Designing a minibinder for an Arabidopsis sHSP domain

The target is the sHSP domain of the putative 57 kDa heat shock protein from Arabidopsis thaliana: VNGPKGFTEFKYLEETHDLFVRLDFPGIQKESVIILLEPSKKAVIVTGEAPKESKHDSSHRKYGTATGLICDCCEISNIQCFVGDGVVRLILSKQKINLRVPIFCSCKIT

The starting design is a 69-residue minibinder: SYLAIMIRFFKLIERMLAARSEREFEEARREFRELLRRNPKFREPMEHLLRMVEGKGPGDPFEFHRHFH

Co-folded model of the target and the binder:
Amino acid sequence: VNGPKGFTEFKYLEETHDLFVRLDFPGIQKESVIILLEPSKKAVIVTGEAPKESKHDSSHRKYGTATGLICDCCEISNIQCFVGDGVVRLILSKQKINLRVPIFCSCKIT
Amino acid sequence: SYLAIMIRFFKLIERMLAARSEREFEEARREFRELLRRNPKFREPMEHLLRMVEGKGPGDPFEFHRHFH
């Protein structure tokens, strides 16, 4: 049985055109965070674990999120990850992969 | 395309997590492994996800969500 889900935020950073992702993963151990870019370079997989903190906790907690792009014009070119206080924050940079498509990609958080 | 294959993997993960019986879980797992066999470039990320779903700890739940733009 899981408790309530944490706050999650996805948005487009206007200054850099990067995608910002915030994941509330209460208790997550920084050392357990794994970030993988899958072969299409469209999605980033983030996982991590939180140990039992009390003898009364029923289980370890494991978290995962897959996030990224669904458009055909861009791929993820860089991933920055910051972990602290039970929050994983990602900054995803993107680049165009098809020069014959319109020059603007408006992928945004929805 | 790789995008479509990726989405199929994630949908199968979600099916495994939403399974209401062992039979439903095993069917989704079998489809996942067959898709992986056919698409070996995805092995590292997708085997990692599968390990998280299979829960190698004592009944540890895995909370998984996806969000795309």

The site centres on the target strand from R61 to G68, which pairs with binder residues 61 to 67. Beside it, the binder's helices cover a largely nonpolar patch formed by target I34, L36, A43, I45 and T47. Below, target residues are labelled as such, and all others are the binder's.

All structures and binding outcomes here are computed, not measured. Each mutant is made from the working design, the best so far, and compared with it.

Mutant 1. Q: P61 touches target N2, and both P61 and H65 make backbone hydrogen bonds to the target strand. Does P61E/H65N push predicted affinity up or down? A: Up, and this becomes the working design. E61 adds a backbone bond to target H60, N65 hydrogen-bonds to target K5, and the G55 backbone bonds to target K62. Replacing proline frees a backbone NH, which may extend the pairing, though neither change is tested alone.

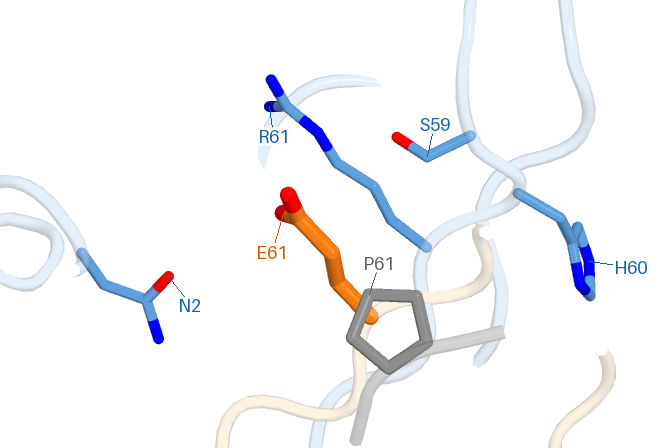
P61E near target N2, H60 and R61, with the old side chain gray, the new one orange and target residues blue. Throughout, dashed lines are the polar contacts of just the one model drawn; the text counts only contacts that most of the models share.

Mutant 2. Q: M6 lies against target E38 and A43, and N65 bonds to target K5. Is M6F/N65D predicted to bind less well than the working design? A: Yes, far less well. F6 reaches target I45, but D65 loses the bond to target K5 and H67 its backbone bond to target G68. The larger ring or the new charge may unsettle the strand pairing.

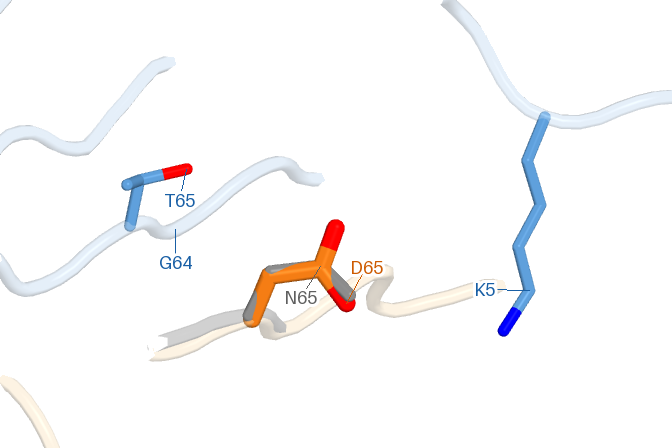
N65D beside target K5, G64 and T65.

Mutant 3. Q: L49 rests on target I45, while D60 grazes target S59 and H60. Where does L49P/D60N stand in predicted binding? A: Far behind the working design. The binder can no longer be placed reliably. L49P is the likelier cause, since proline tends to break a helix.

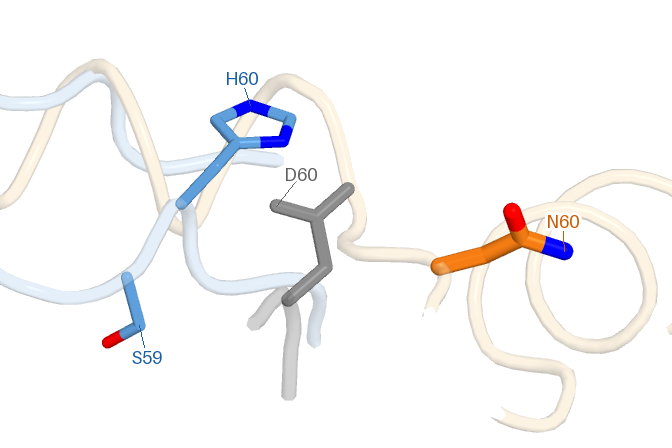
D60N near target S59 and H60, with the mutant laid onto the earlier design's pose.

Mutant 4. Q: M52 contacts target T47 and K62; the terminal H69 touches target F10 and L19 and pairs with target G68 and I70. Does M52Y/H69I hurt or help modelled binding? A: It hurts. Y52 loses a backbone bond to target K62, and I69 only brushes target I70. Looser attachment at both ends of the target strand may be responsible.

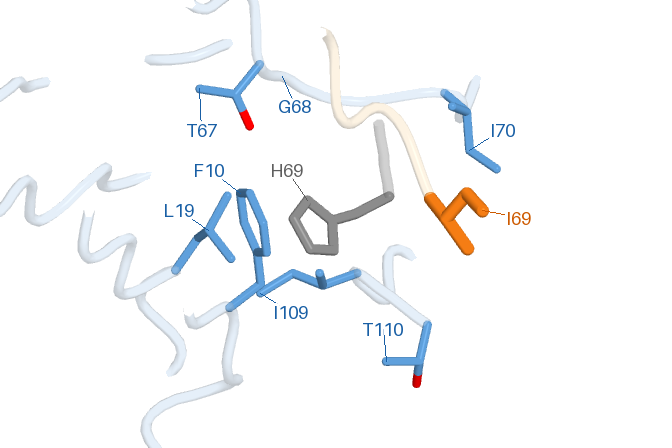
H69I among target F10, L19, G68 and I70.

Mutant 5. Q: M6 meets target E38 and A43, and loop residue G59 skims target S58 to H60. Does M6F/G59D move predicted affinity up or down? A: Down. D59 and D60 form salt bridges with target K52 and K62 respectively, but M52 loses its backbone bond. Both mutants containing F6 fall behind, hinting that a rigid ring fits less well here than flexible methionine.

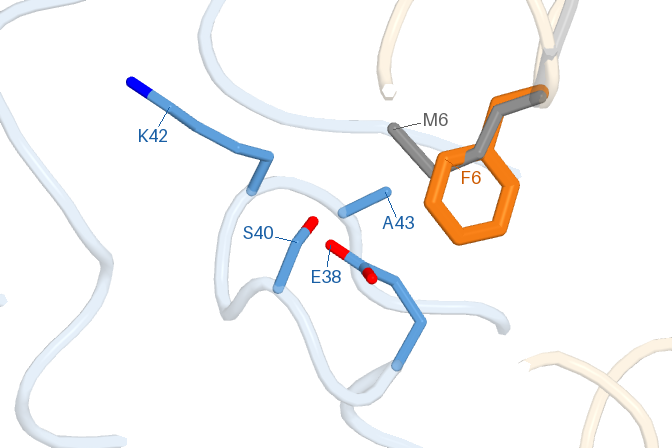
M6F beside target E38, S40, K42 and A43.

Mutant 6. Q: F10 sits on target I45 and A66, and E61 pairs with target H60 and K62. Is F10W/E61K expected to bind less well? A: No, about as well, so the working design stays. W10 also reaches target G64 and T65, while L3 loses target I70 and M6 loses target A43, so gains and losses may cancel. K61 keeps the pairing, suggesting that these backbone bonds tolerate either charge.

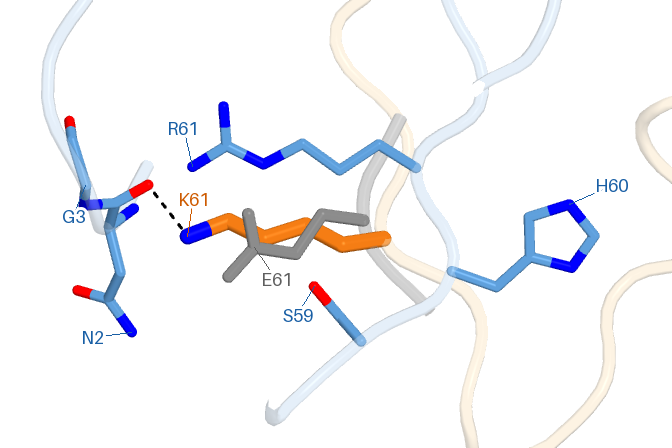
E61K near target N2, H60 and R61.

Mutant 7. Q: Y2, in the first helix, touches target S40. Where does Y2Q stand in predicted binding? A: Level with the working design, and it is not adopted here. Q2 makes the same contact, so this small polar neighbour apparently needs no aromatic partner.

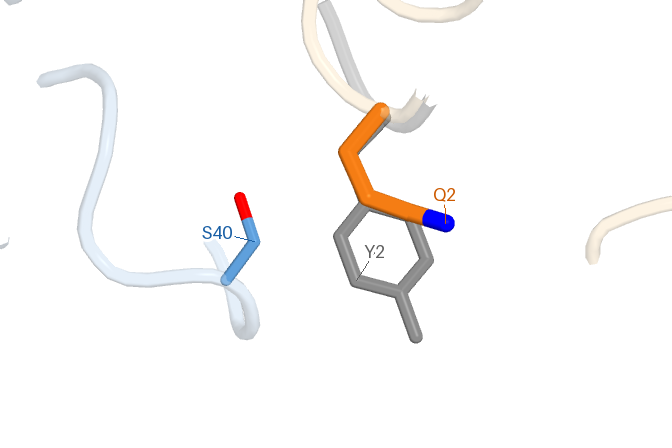
Y2Q next to target S40.

Mutant 8. Q: K41 lightly brushes target P39, and P45 lies on target L36 and E38. Does K41F/P45K hurt or help computed binding? A: It hurts badly. F41 settles against target P39 and K45 keeps proline's partners, but M6 loses target A43 and H48 loses target I34. The helices may sit less snugly, though these shifts hardly explain so large a drop.

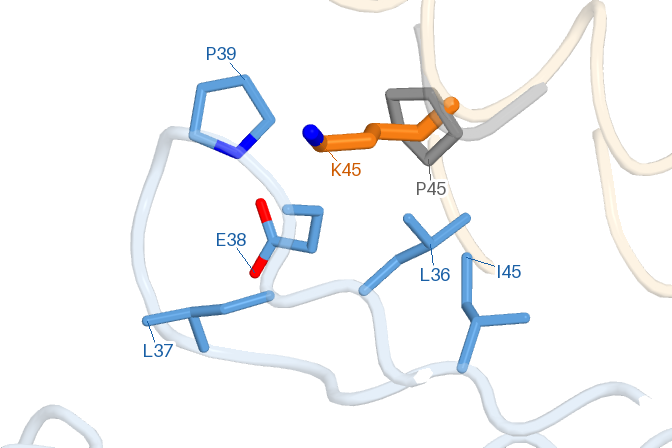
P45K near target L36, E38 and P39.

Mutant 9. Q: F42 covers target E38 and P39, while H48 touches target I34 and L36 and hydrogen-bonds to target T47. Does F42R/H48Y send predicted affinity up or down? A: Down. Y48 preserves histidine's contacts, but R42 scarcely reaches target P39. Losing an aromatic ring against proline is a plausible cause, although H48Y may contribute.

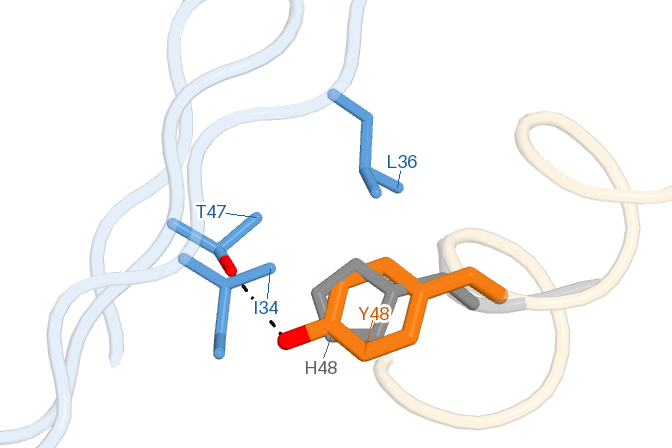
H48Y against target I34, L36 and T47.

Mutant 10. Q: The G55 backbone bonds to target K62, and strand residue H67 leans on target F10. Is G55E/H67Y predicted to bind less well? A: Yes, less well. E55 keeps the bond, and Y67 adds target T8 and T65 to histidine's partners. The contacts do not explain the decline.

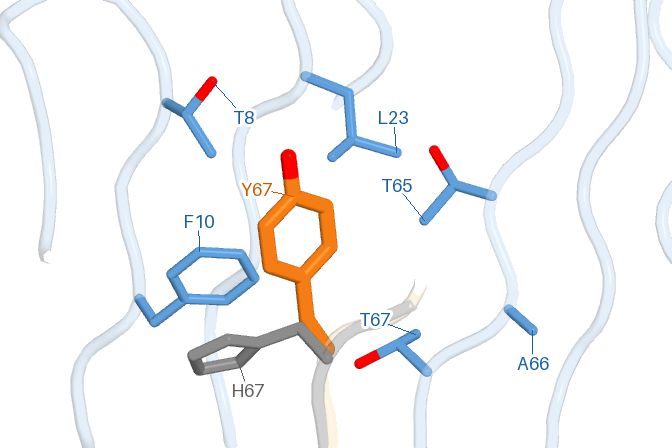
H67Y among target T8, F10, T65 and T67.

Mutant 11. Q: P45, in the third helix, contacts target L36 and E38. Where does P45I stand in modelled binding? A: Level, so proline stays. The isoleucine keeps both contacts and also reaches target I45. Another nonpolar side chain seems to fit here without adding much.

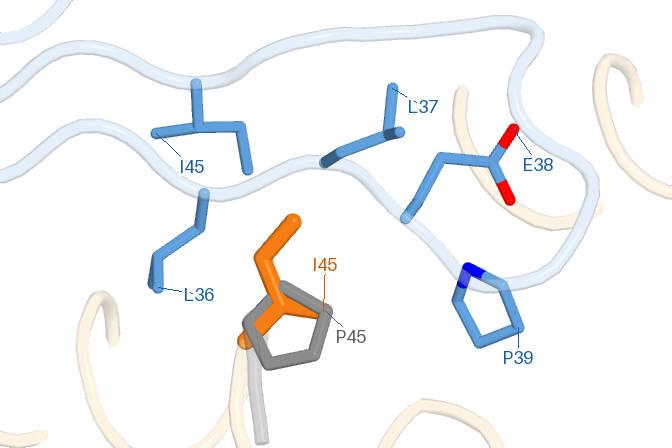
P45I near target L36, E38 and I45.

Mutant 12. Q: L49 makes a nonpolar contact with target I45. Does L49R hurt or help predicted binding? A: It hurts greatly, and no dependable bound arrangement emerges. This single change shows that the position matters, probably because arginine forces a charge into a hydrophobic part of the interface.

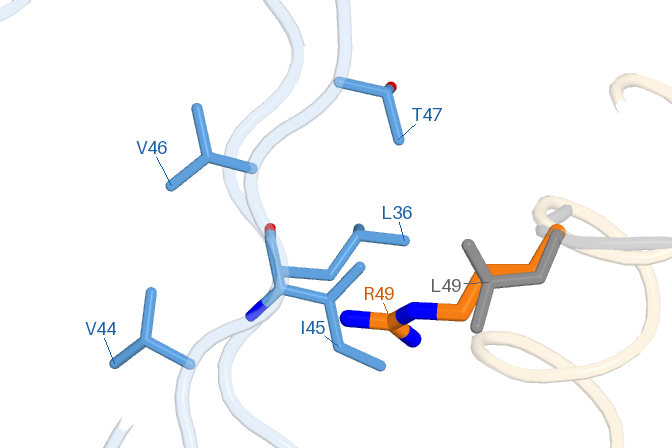
L49R near target L36, I45 and T47, with the mutant laid onto the earlier design's pose.

Mutant 13. Q: L49 meets target I45, and E61 pairs with target H60 and K62. Does L49Y/E61D push expected affinity up or down? A: Down. Y49 spreads onto target T47 and G64, while D61 pairs with target K62 and G64, previously the partners of E63. The strand appears to slip out of register, which either the bulkier tyrosine or aspartate, a poor strand former, could provoke.

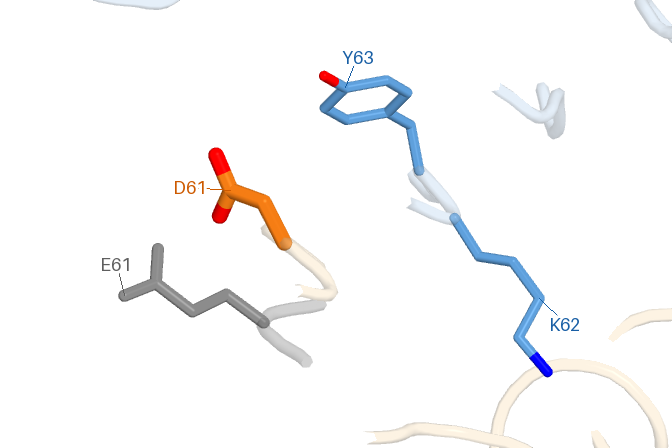
E61D beside target K62 and Y63, with the old binder laid onto the new pose.

Mutant 14. Q: Strand residue R66 has only glancing contact with target A66. Is R66Y predicted to bind less well? A: No, it is predicted to bind better and becomes the working design. Y66 rests against target A66, although P45 loses target L36. Tyrosine suits strands, and its ring probably covers the small nonpolar alanine better than arginine does.

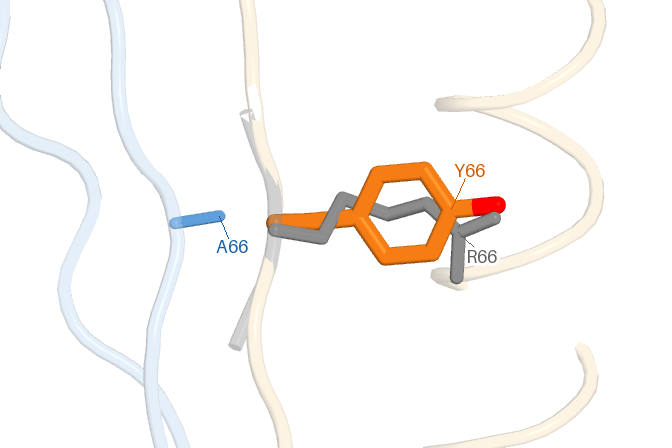
R66Y next to target A66.

Mutant 15. Q: K41 grazes target P39, and F62 lies along target K62, Y63 and G64. Where does K41I/F62D stand in predicted binding? A: Far behind, with no trustworthy placement of the binder. Swapping a broad ring for a short, charged side chain likely undermines the paired strand, though F62D is not tested alone.

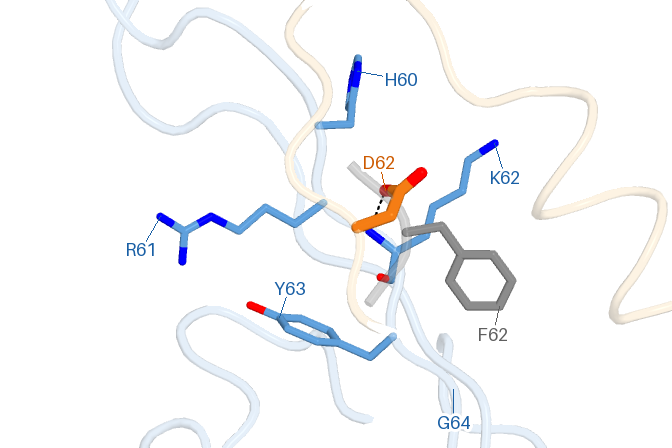
F62D near target K62, Y63 and G64.

Mutant 16. Q: Y2 touches target S40, while H69 now touches target I109 and pairs with target G68 and I70. Does Y2Q/H69Q hurt or help modelled binding? A: It helps, and both changes enter the working design. Q2 keeps its contact, Q69 trades histidine's partners for target T110, and H67 loses its bond to target G68. Since Y2Q alone is neutral in mutant 7, H69Q is the likelier contributor, but the contacts do not explain the gain.

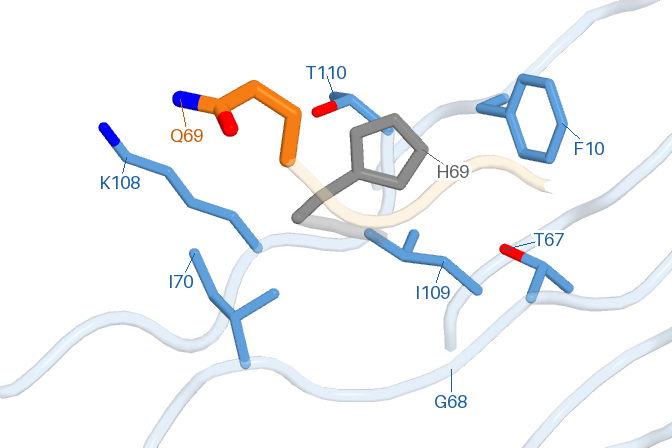
H69Q among target G68, I70, I109 and T110.

Mutant 17. Q: L49 rests on target I45, and H67 on target F10 and T110. Does L49F/H67W move predicted affinity up or down? A: Sharply down. F49 adds target T47, and W67 shifts to target T8, V21, L23 and T67. Meanwhile binder F10 loses target I45 and F68 loses target A66, suggesting that the larger rings displace useful packing.

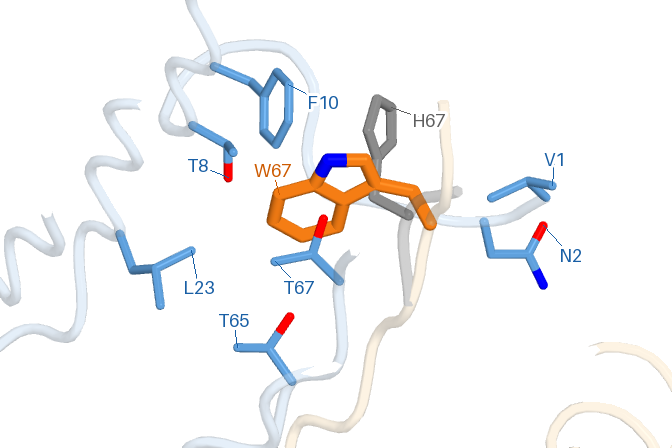
H67W among target T8, F10, L23 and T67.

Mutant 18. Q: M52 contacts target T47 and K62, and E63 pairs with target K62 and G64. Is M52L/E63Q expected to bind less well? A: No, about as well, and the working design stays. L52 still touches target T47 and bonds to target K62, while Q63 keeps the pairing and adds target Y63. These conservative changes seem to preserve what matters.

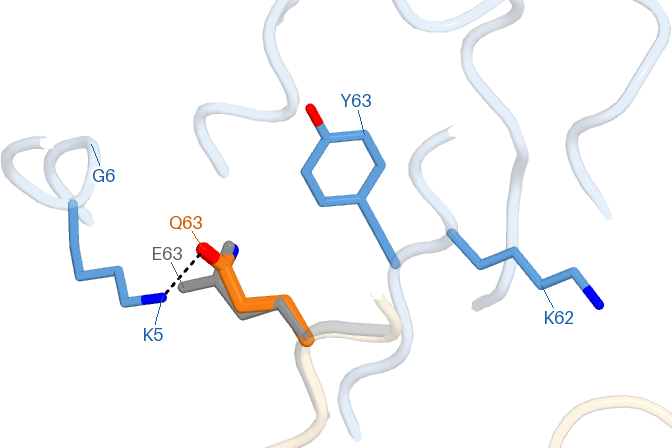
E63Q near target K5, K62 and Y63.

Mutant 19. Q: F10 covers target I45 and A66, and E63 pairs with the target strand. Where does F10L/E63Y stand in predicted binding? A: Behind the working design. Y63 gains target R61 and Y63, but L10 no longer reaches target I45, and D60 lets go of target H60. The smaller leucine may underfill the nonpolar patch, or the tyrosine may disturb the nearby loop.

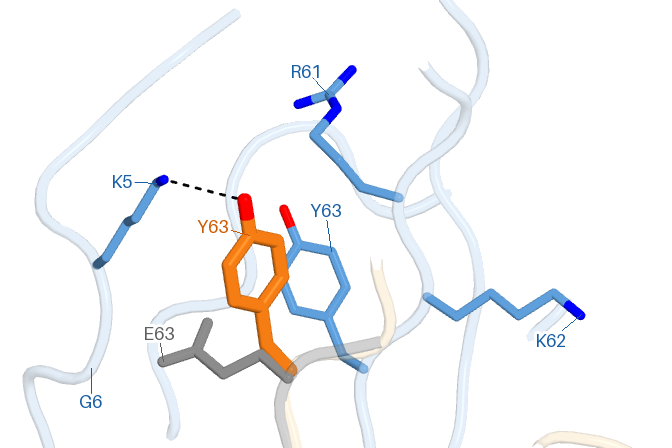
E63Y beside target R61, K62 and Y63.

The best design overall is mutant 16, which carries Y2Q/P61E/H65N/R66Y/H69Q. Its interface is modelled with confidence, and it is predicted to bind far better than the start. Its sequence is: SQLAIMIRFFKLIERMLAARSEREFEEARREFRELLRRNPKFREPMEHLLRMVEGKGPGDEFEFNYHFQ

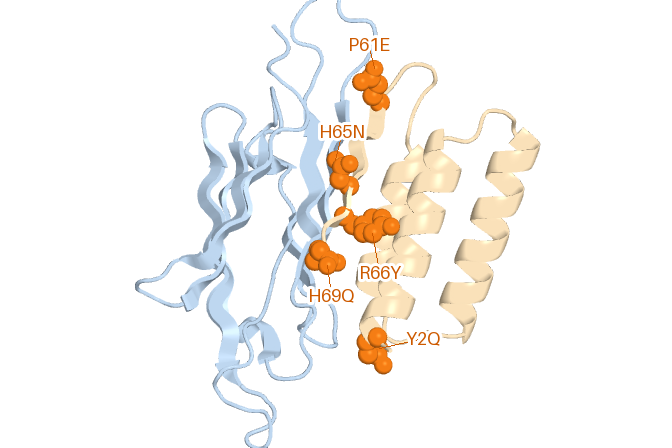
The final complex, with the target pale blue, the binder pale orange and side chains that differ from the start as orange spheres.

The predictions favor a binder whose strand, residues 61 to 67, pairs in register with the target's backbone. Along it they favor glutamate at 61 together with asparagine at 65, phenylalanine retained at 62, and tyrosine at 66, the only gain traced to a single change. Histidine remains the safest choice at 67, and glutamine appears to suit the terminus at 69.

Over the nonpolar patch they favor leucine at 49 and a large aromatic at 10, both against target I45. Support comes from methionine at 6, phenylalanine at 42 against target P39, histidine at 48 bonding to target T47, and methionine or leucine at 52. Position 45 accepts proline or isoleucine, and position 2 tyrosine or glutamine.

The clearest thing to avoid is arginine at 49. With less certainty, because the changes come in pairs, the predictions also disfavor proline at 49, charged replacements at 42, 45 and 62, and bulkier rings at 6, 49, 52 and 67. Added contacts and salt bridges do not by themselves improve predicted binding, especially when existing pairing or packing gives way.